# Designing a minibinder against a Propionibacteriaceae phosphodiesterase

The starting design was a 69-residue minibinder aimed at a phosphodiesterase from Propionibacteriaceae, whose sequence here may be only one domain.

Target: MSQSANFNSTLPAELIAEIAECGFYPDLVTQTTQMGIGGQEPLDYLVQHEATFAGHELHRHLTVLIRTDRQLVICHVDEGEGGRPEALSTVECVALRAVDSVVVTRSLSDPEQLTSLSEAWLTIVWGAARRIDLGPASCEDPTCEADHGYTGVMQPDDITVRMSRQADGENARRLVAFGLRLQGAVG

Starting binder: GLRKYPSSDDTIGLALGIAGKIAAKLEYDKKTKEVSILESYDIDSYKEIVLSEEQIEAIKRYVREVMSQ

Co-folded model of the target and the binder:
Amino acid sequence: MSQSANFNSTLPAELIAEIAECGFYPDLVTQTTQMGIGGQEPLDYLVQHEATFAGHELHRHLTVLIRTDRQLVICHVDEGEGGRPEALSTVECVALRAVDSVVVTRSLSDPEQLTSLSEAWLTIVWGAARRIDLGPASCEDPTCEADHGYTGVMQPDDITVRMSRQADGENARRLVAFGLRLQGAVG
Amino acid sequence: GLRKYPSSDDTIGLALGIAGKIAAKLEYDKKTKEVSILESYDIDSYKEIVLSEEQIEAIKRYVREVMSQ
């Protein structure tokens, strides 16, 4: 069934609410996410809201992972430098078939209590079979106006999402569950 | 990330993660709009971290901005 390109028409209401609760440009994050999934059905998702020190301020970073039947959609929205009202919105789509590994790591504060999760890491790697090192493009024609971008040897790409019970609460468990379901989906 | 949870009639409890390395427990006073940093830890070592005055003010400013929305 064809889906409308509306901001809220295809996203789960719970995901929209979770994005809004982060308090970080919710319309932009929702739009970025919708752009990434397009007409695909969002079968699973994970939201991470992170802060970093940047001089005198905390800068905010939001990551939304969405799994569809064919792709892992990775959305980043990052706060601009220097307190300026700008944000960087990035959407990356990775075919599930292109994923090389999905690693779920847990730290348990009491190994005899299986519910004692204290930290979790999810690491997703793709492109590991090829190595590309990106460097400045070498153009032998100084008058060339074509956009060559980057050249070099391909490196594996990855993303790591880390959560702790102290900072993230129940979302640390959601990270583990998302990772395990992703492991199953990539086969 | 920053999570809210009820604390008392006058306060909201907050949990804040910074750079996947620092975990802070905070309290926001609804009436005075003051932010208190109750605990801060290195996530890897679970040891308490002493935050600089600059870091403390950055956290407080951030929390006030979020809570005013």

Every structure, and every verdict on whether binding rose, fell or held, came from computation rather than measurement.

The binder sat along the target strand running from His49 to Phe53, with backbone hydrogen bonds from its Gly1, Ala19 and Gly20. Binder Ile18 and one face of the helix, including Gln55, Ala58, Ile59 and Tyr62, covered the area around target Phe53 and Leu58. Elsewhere, binder Arg3, Tyr41 and Asp44 met the target's Arg162 to Gly169 stretch. Each trial made one replacement in the best design so far, called the baseline.

## 1. Tyrosine 62 to histidine

With tyrosine 62 changed to histidine, predicted binding dropped. In the binder's helix, Tyr62 had rested against target Leu58 and Arg60, whereas the variant could not be placed reliably. Histidine is smaller and more polar, so it may have covered that surface less well. The baseline kept tyrosine.

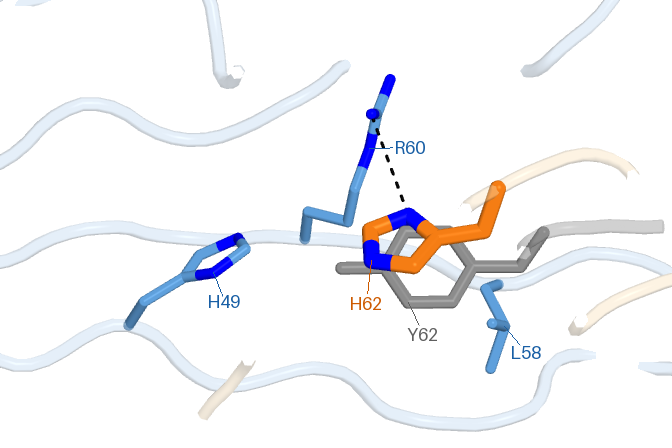
Tyrosine 62 to histidine, with the old side chain in gray, the new one in orange, and target His49, Leu58 and Arg60 in blue. The close-ups each come from a single predicted structure, whose polar contacts are dashed; the discussion ignores those that don't recur across predictions.

## 2. Valine 66 to tyrosine

All told, the valine 66 to tyrosine variant was predicted to bind more strongly. Val66, near the end of the helix, had made no consistent contact. Tyrosine hydrogen-bonded to the backbone of target Glu21 and lay against Gly23, while binder Tyr41 gained a hydrogen bond to target Gln166. The longer side chain apparently bridged a gap that valine could not. This variant became the baseline.

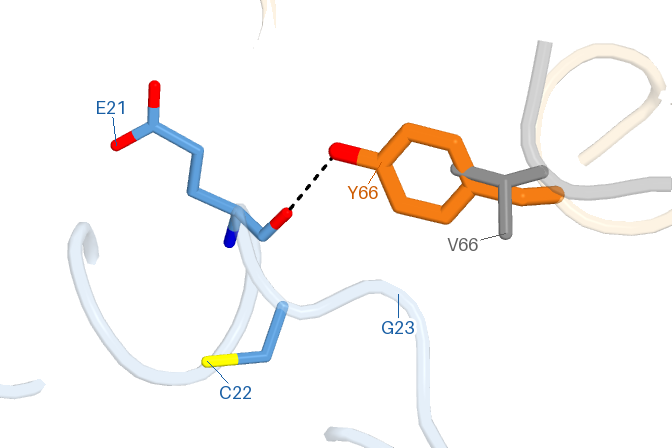
Valine 66 to tyrosine, beside target Glu21, Cys22 and Gly23.

## 3. Glutamine 55 to tyrosine

For the glutamine 55 to tyrosine variant, modelled binding stayed about the same. Both residues leaned from the helix onto target Phe53, and binder Tyr41 lost its hydrogen bond to target Gln166. Putting an aromatic ring beside another brought no evident benefit, so glutamine stayed.

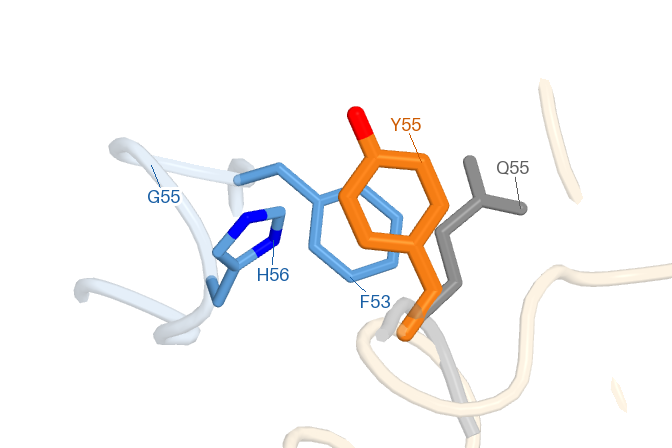
Glutamine 55 to tyrosine, with target Phe53, Gly55 and His56.

## 4. Glycine 17 to serine

I'd call glycine 17 to serine neutral for predicted binding. In the binder's second strand, Gly17 had only grazed target Ala51 and Ala167. Serine brushed those as well as Glu50 and Asp168, while binder Ile43 lost contact with target Ser164. There seemed to be room for a small side chain, but it found no firm partner and was not adopted.

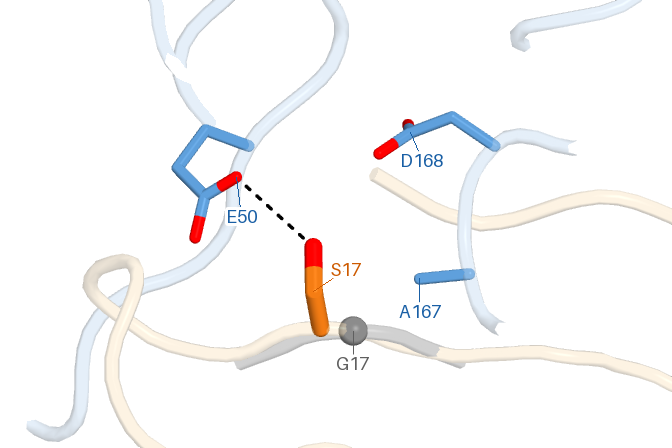
Glycine 17 to serine, near target Glu50, Ala167 and Asp168.

## 5. Glutamate 54 to tyrosine

With tyrosine in place of glutamate 54, affinity was expected to hold steady. From the helix, Glu54 had touched target His56 and hydrogen-bonded to its backbone. Tyrosine kept the contact without the bond, and binder Ile43 again left target Ser164. Either that bond mattered little or the ring made up for it. The baseline was unchanged.

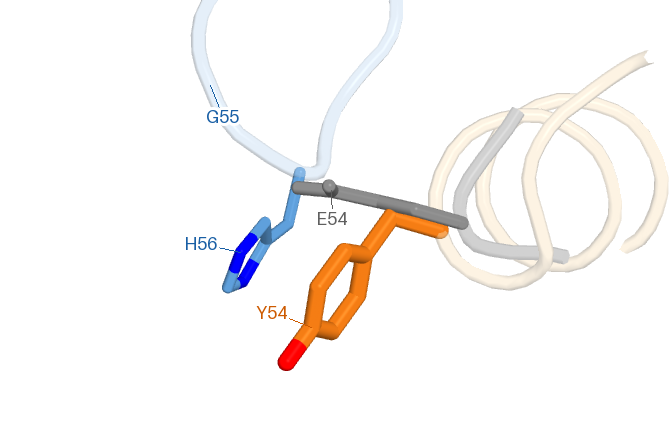
Glutamate 54 to tyrosine, next to target Gly55 and His56.

## 6. Lysine 25 to glutamate

Given the replacement of lysine 25 with glutamate, computed binding rose. Lys25, in the third strand, had no lasting target contact, and glutamate only skimmed target Gln166, so the contacts don't explain the gain. Reversing the charge could have helped through longer-range electrostatics or the binder's own fold, but that is a guess. Glu25 was carried forward.

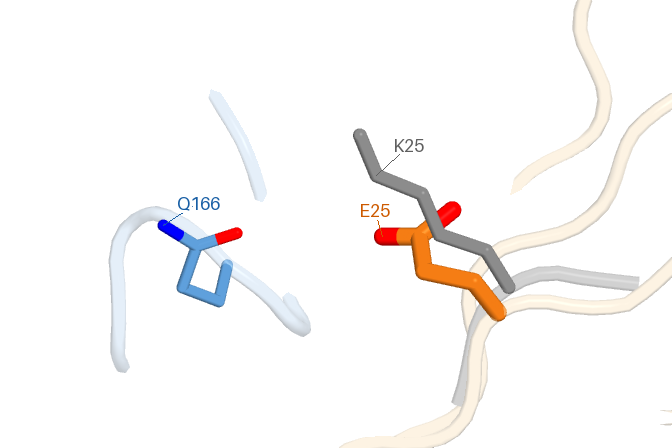
Lysine 25 to glutamate, with target Gln166.

## 7. Leucine 2 to serine

Overall, the leucine 2 to serine variant bound more weakly in the prediction. Leu2, in the first strand, had lightly touched target His49 and Ala167. Serine hydrogen-bonded to His49 and made a backbone-to-backbone bond with Ala167, and binder Ala58 gained contact with target His56.

Those additions don't account for a loss. One possibility is that leucine's greasy side chain helped seat the strand, while the new hydrogen bonds merely replaced bonds to water. Leucine was retained.

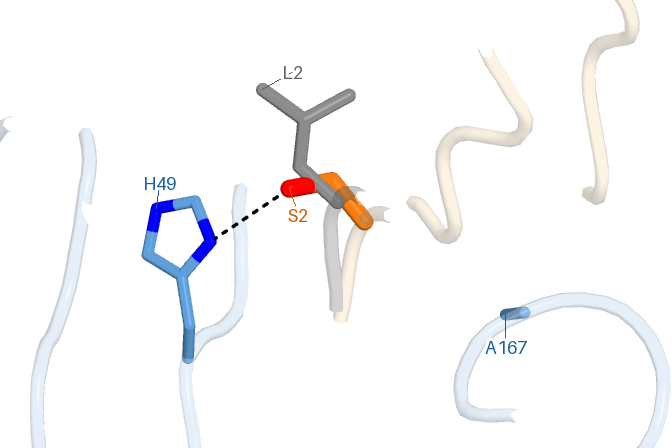
Leucine 2 to serine, alongside target His49 and Ala167.

## 8. Isoleucine 59 to glutamate

For the isoleucine 59 to glutamate variant, predicted binding deteriorated sharply. Ile59 had pressed from the helix against target Phe53, and with glutamate no trustworthy binding arrangement emerged. Burying a carboxylate against a nonpolar ring means stripping away its water with little in return, which plausibly contributed. The replacement was discarded.

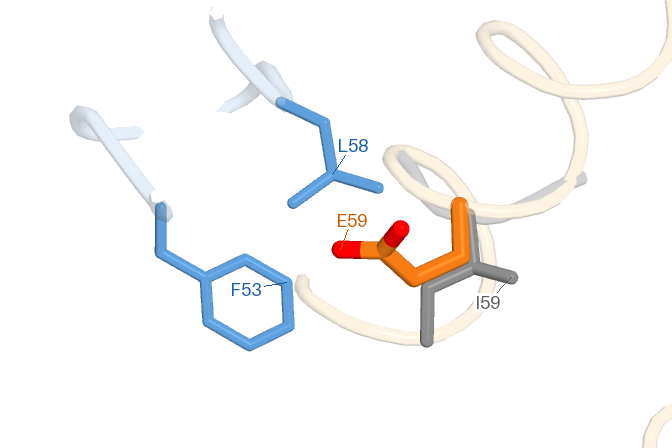
Isoleucine 59 to glutamate, overlaid on the baseline's pose with target Phe53 and Leu58.

## 9. Glycine 17 to leucine

I'd call glycine 17 to leucine a heavy loser for modelled binding. Glycine had sat just within reach of target Glu50, Ala51 and Ala167, and the leucine variant's placement was uncertain. Since serine had been tolerated, the likely problem was bulk in a narrow space. Gly17 remained.

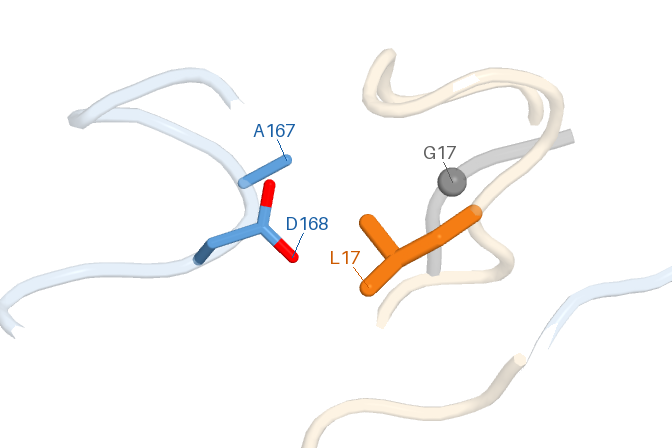
Glycine 17 to leucine, shown with target Ala167 and Asp168.

## 10. Glutamine 55 to aspartate

When the binder carried aspartate in place of glutamine 55, its predicted affinity was essentially level. Aspartate still touched target Phe53, as glutamine and tyrosine had. That such different side chains performed alike suggests a partly exposed position on the rim of the patch. The baseline kept glutamine.

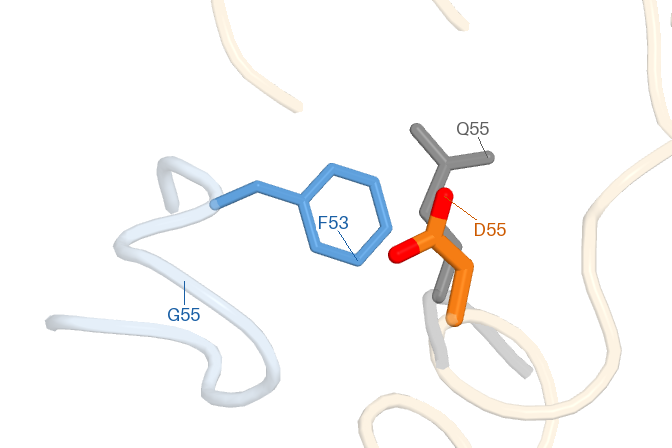
Glutamine 55 to aspartate, by target Phe53 and Gly55.

## 11. Glycine 20 to alanine

Computed binding fell steeply with glycine 20 changed to alanine. The backbone of this loop glycine had hydrogen-bonded to target Glu50 and Arg162, while the variant had no dependable docked position. Alanine adds only a methyl group, but that can crowd a close approach or disfavor backbone angles that glycine adopts easily. Either could explain the result, and glycine stayed.

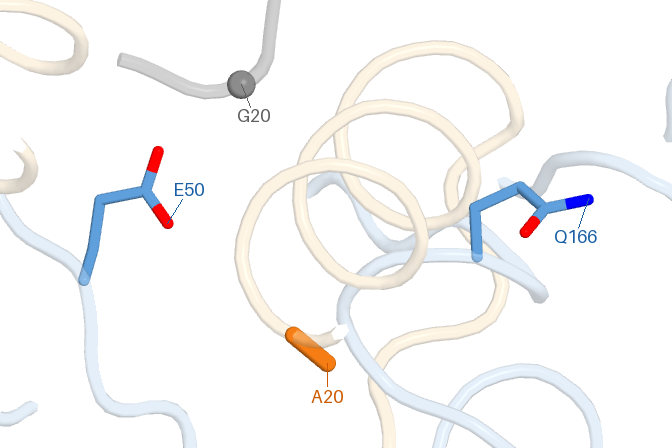
Glycine 20 to alanine, superimposed on the baseline's pose with target Glu50 and Gln166.

## 12. Isoleucine 59 to tyrosine

On the whole, the isoleucine 59 to tyrosine variant was predicted to bind far more weakly. Where isoleucine had rested on target Phe53, tyrosine left the complex without a convincing arrangement. An uncharged residue had now failed too, suggesting that the site was sensitive to shape and that charge was not the whole story. The baseline stood.

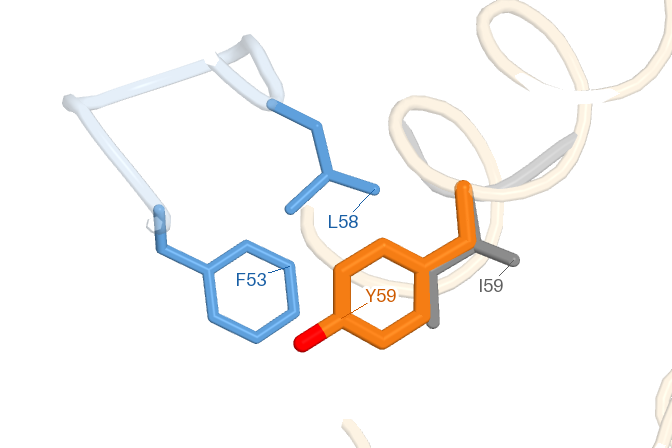
Isoleucine 59 to tyrosine, laid onto the baseline's pose beside target Phe53 and Leu58.

## 13. Alanine 19 to glutamate

For the alanine 19 to glutamate variant, predicted binding improved greatly. This loop residue had already hydrogen-bonded through its backbone to target Glu50 and Ala51. Glutamate preserved those bonds, lay along Thr52 and added a hydrogen bond to the backbone of Phe53. Binder Ala58 also picked up contact with target His56.

A carboxylate is a good acceptor for a backbone NH, so the side chain probably extended the pairing along the target strand. This variant became the new baseline.

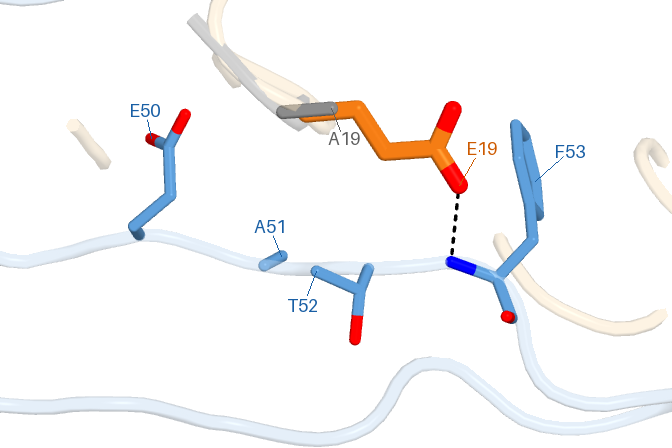
Alanine 19 to glutamate, along target Glu50, Ala51, Thr52 and Phe53.

## 14. Isoleucine 18 to threonine

I'd call isoleucine 18 to threonine a major setback for predicted binding. From the second strand, Ile18 had spanned target Thr52, Phe53 and Leu58, but threonine reached only Phe53. Binder Gly1, Leu2 and Arg3 each lost a contact, while new ones appeared elsewhere, including binder Leu16 to target Gln166 and binder Tyr62 to target Ala51. The smaller, polar residue probably underfilled the patch and let the interface shift. Isoleucine was kept.

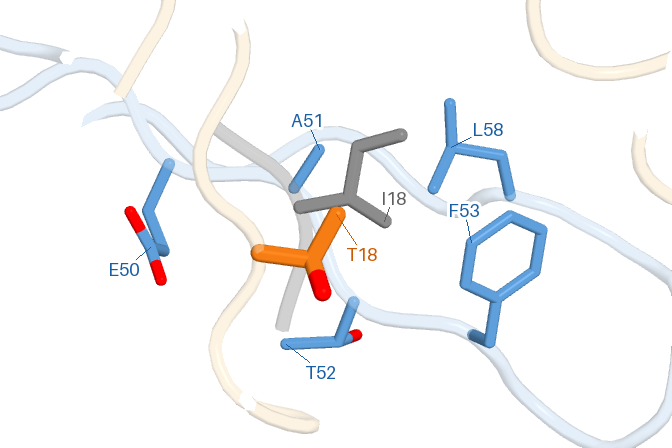
Isoleucine 18 to threonine, with target Glu50, Ala51, Thr52, Phe53 and Leu58.

## 15. Aspartate 44 to tyrosine

With tyrosine replacing aspartate 44, affinity was computed to stay roughly where it was. In its loop, Asp44 had formed a salt bridge with target Arg162 while sitting near the like charge of Glu119. Tyrosine lay against both and hydrogen-bonded to Arg162. Giving up an attraction along with a repulsion may have made an even trade, and aspartate remained.

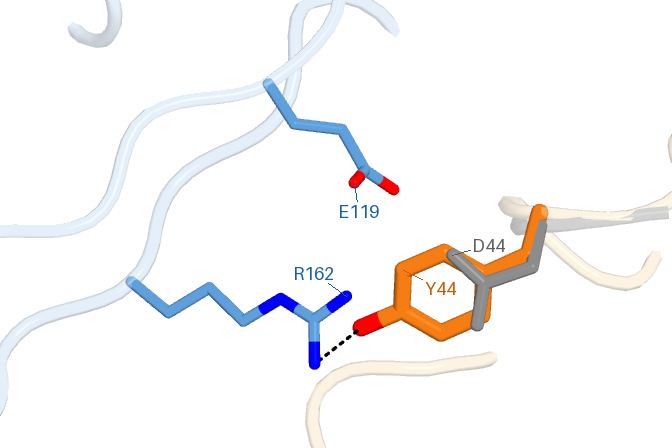
Aspartate 44 to tyrosine, near target Glu119 and Arg162.

## 16. Isoleucine 18 to tryptophan

Modelled binding dropped a long way once isoleucine 18 became tryptophan. The ring touched target Ala51 and Phe53, giving up isoleucine's contacts with Thr52 and Leu58. Binder Glu19 also lost its hold on target Thr52 and the Phe53 backbone, and new contacts from binder Arg3 and Tyr62 evidently did not compensate. With smaller and larger residues both failing, the position appeared to need a close fit. Ile18 stayed.

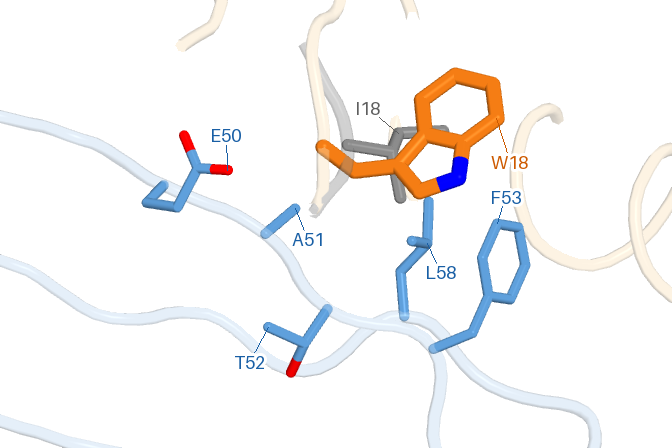
Isoleucine 18 to tryptophan, against target Glu50, Ala51, Thr52, Phe53 and Leu58.

## 17. Isoleucine 59 to tryptophan

All told, the isoleucine 59 to tryptophan variant was expected to bind much more weakly. Tryptophan rested on target Leu58 instead of Phe53, which binder Ile22 now touched. Binder Ile18 slid from target Thr52 to Ala51, and the salt bridge between binder Lys4 and target Glu21 disappeared, as did binder Tyr41's contact with target Gln166. Together with the glutamate and tyrosine results, this pointed to a site suited to a compact aliphatic side chain. The replacement was not kept.

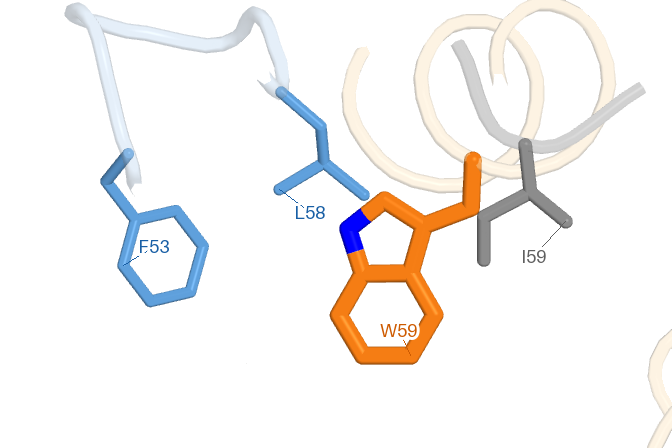
Isoleucine 59 to tryptophan, with target Phe53 and Leu58.

## What this target wants from a binder

The best design was the one from trial 13, combining valine 66 to tyrosine, lysine 25 to glutamate and alanine 19 to glutamate. It had a confidently modelled interface and far better predicted binding than the start.

Final binder: GLRKYPSSDDTIGLALGIEGKIAAELEYDKKTKEVSILESYDIDSYKEIVLSEEQIEAIKRYVREYMSQ

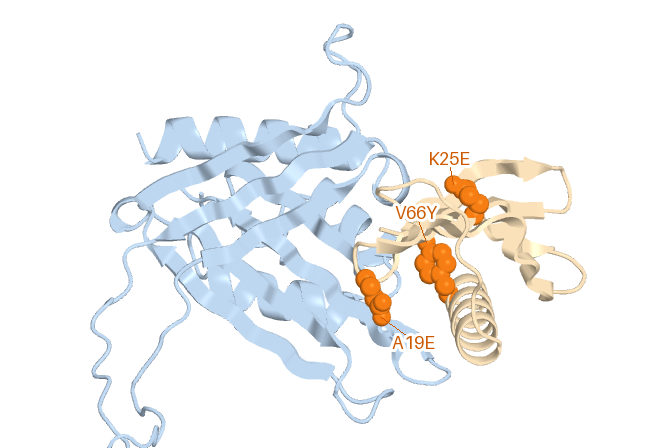
The final complex, with the target in pale blue, the binder in pale orange and the side chains that differ from the start as orange spheres.

The predictions favored a closely fitted nonpolar center, with binder Ile18 and Ile59 on the patch around target Phe53 and binder Tyr62 over target Leu58 and Arg60. Beside it, they favored close backbone pairing with target Glu50 and Ala51, with glycine at binder position 20 and glycine or serine at 17.

The clearest predicted gains came from longer side chains that could hydrogen-bond to the target's backbone, with binder Glu19 reaching Phe53 and binder Tyr66 reaching Glu21. Glutamate at 25 and leucine at 2 were also preferred, for less obvious reasons. Binder positions 44, 54 and 55 accepted the replacements tried without benefit.

The predictions argued against bulky rings or polar residues in place of the central isoleucines, histidine at 62, and crowding at 17 or 20. They also cautioned against judging a replacement by its new hydrogen bonds alone.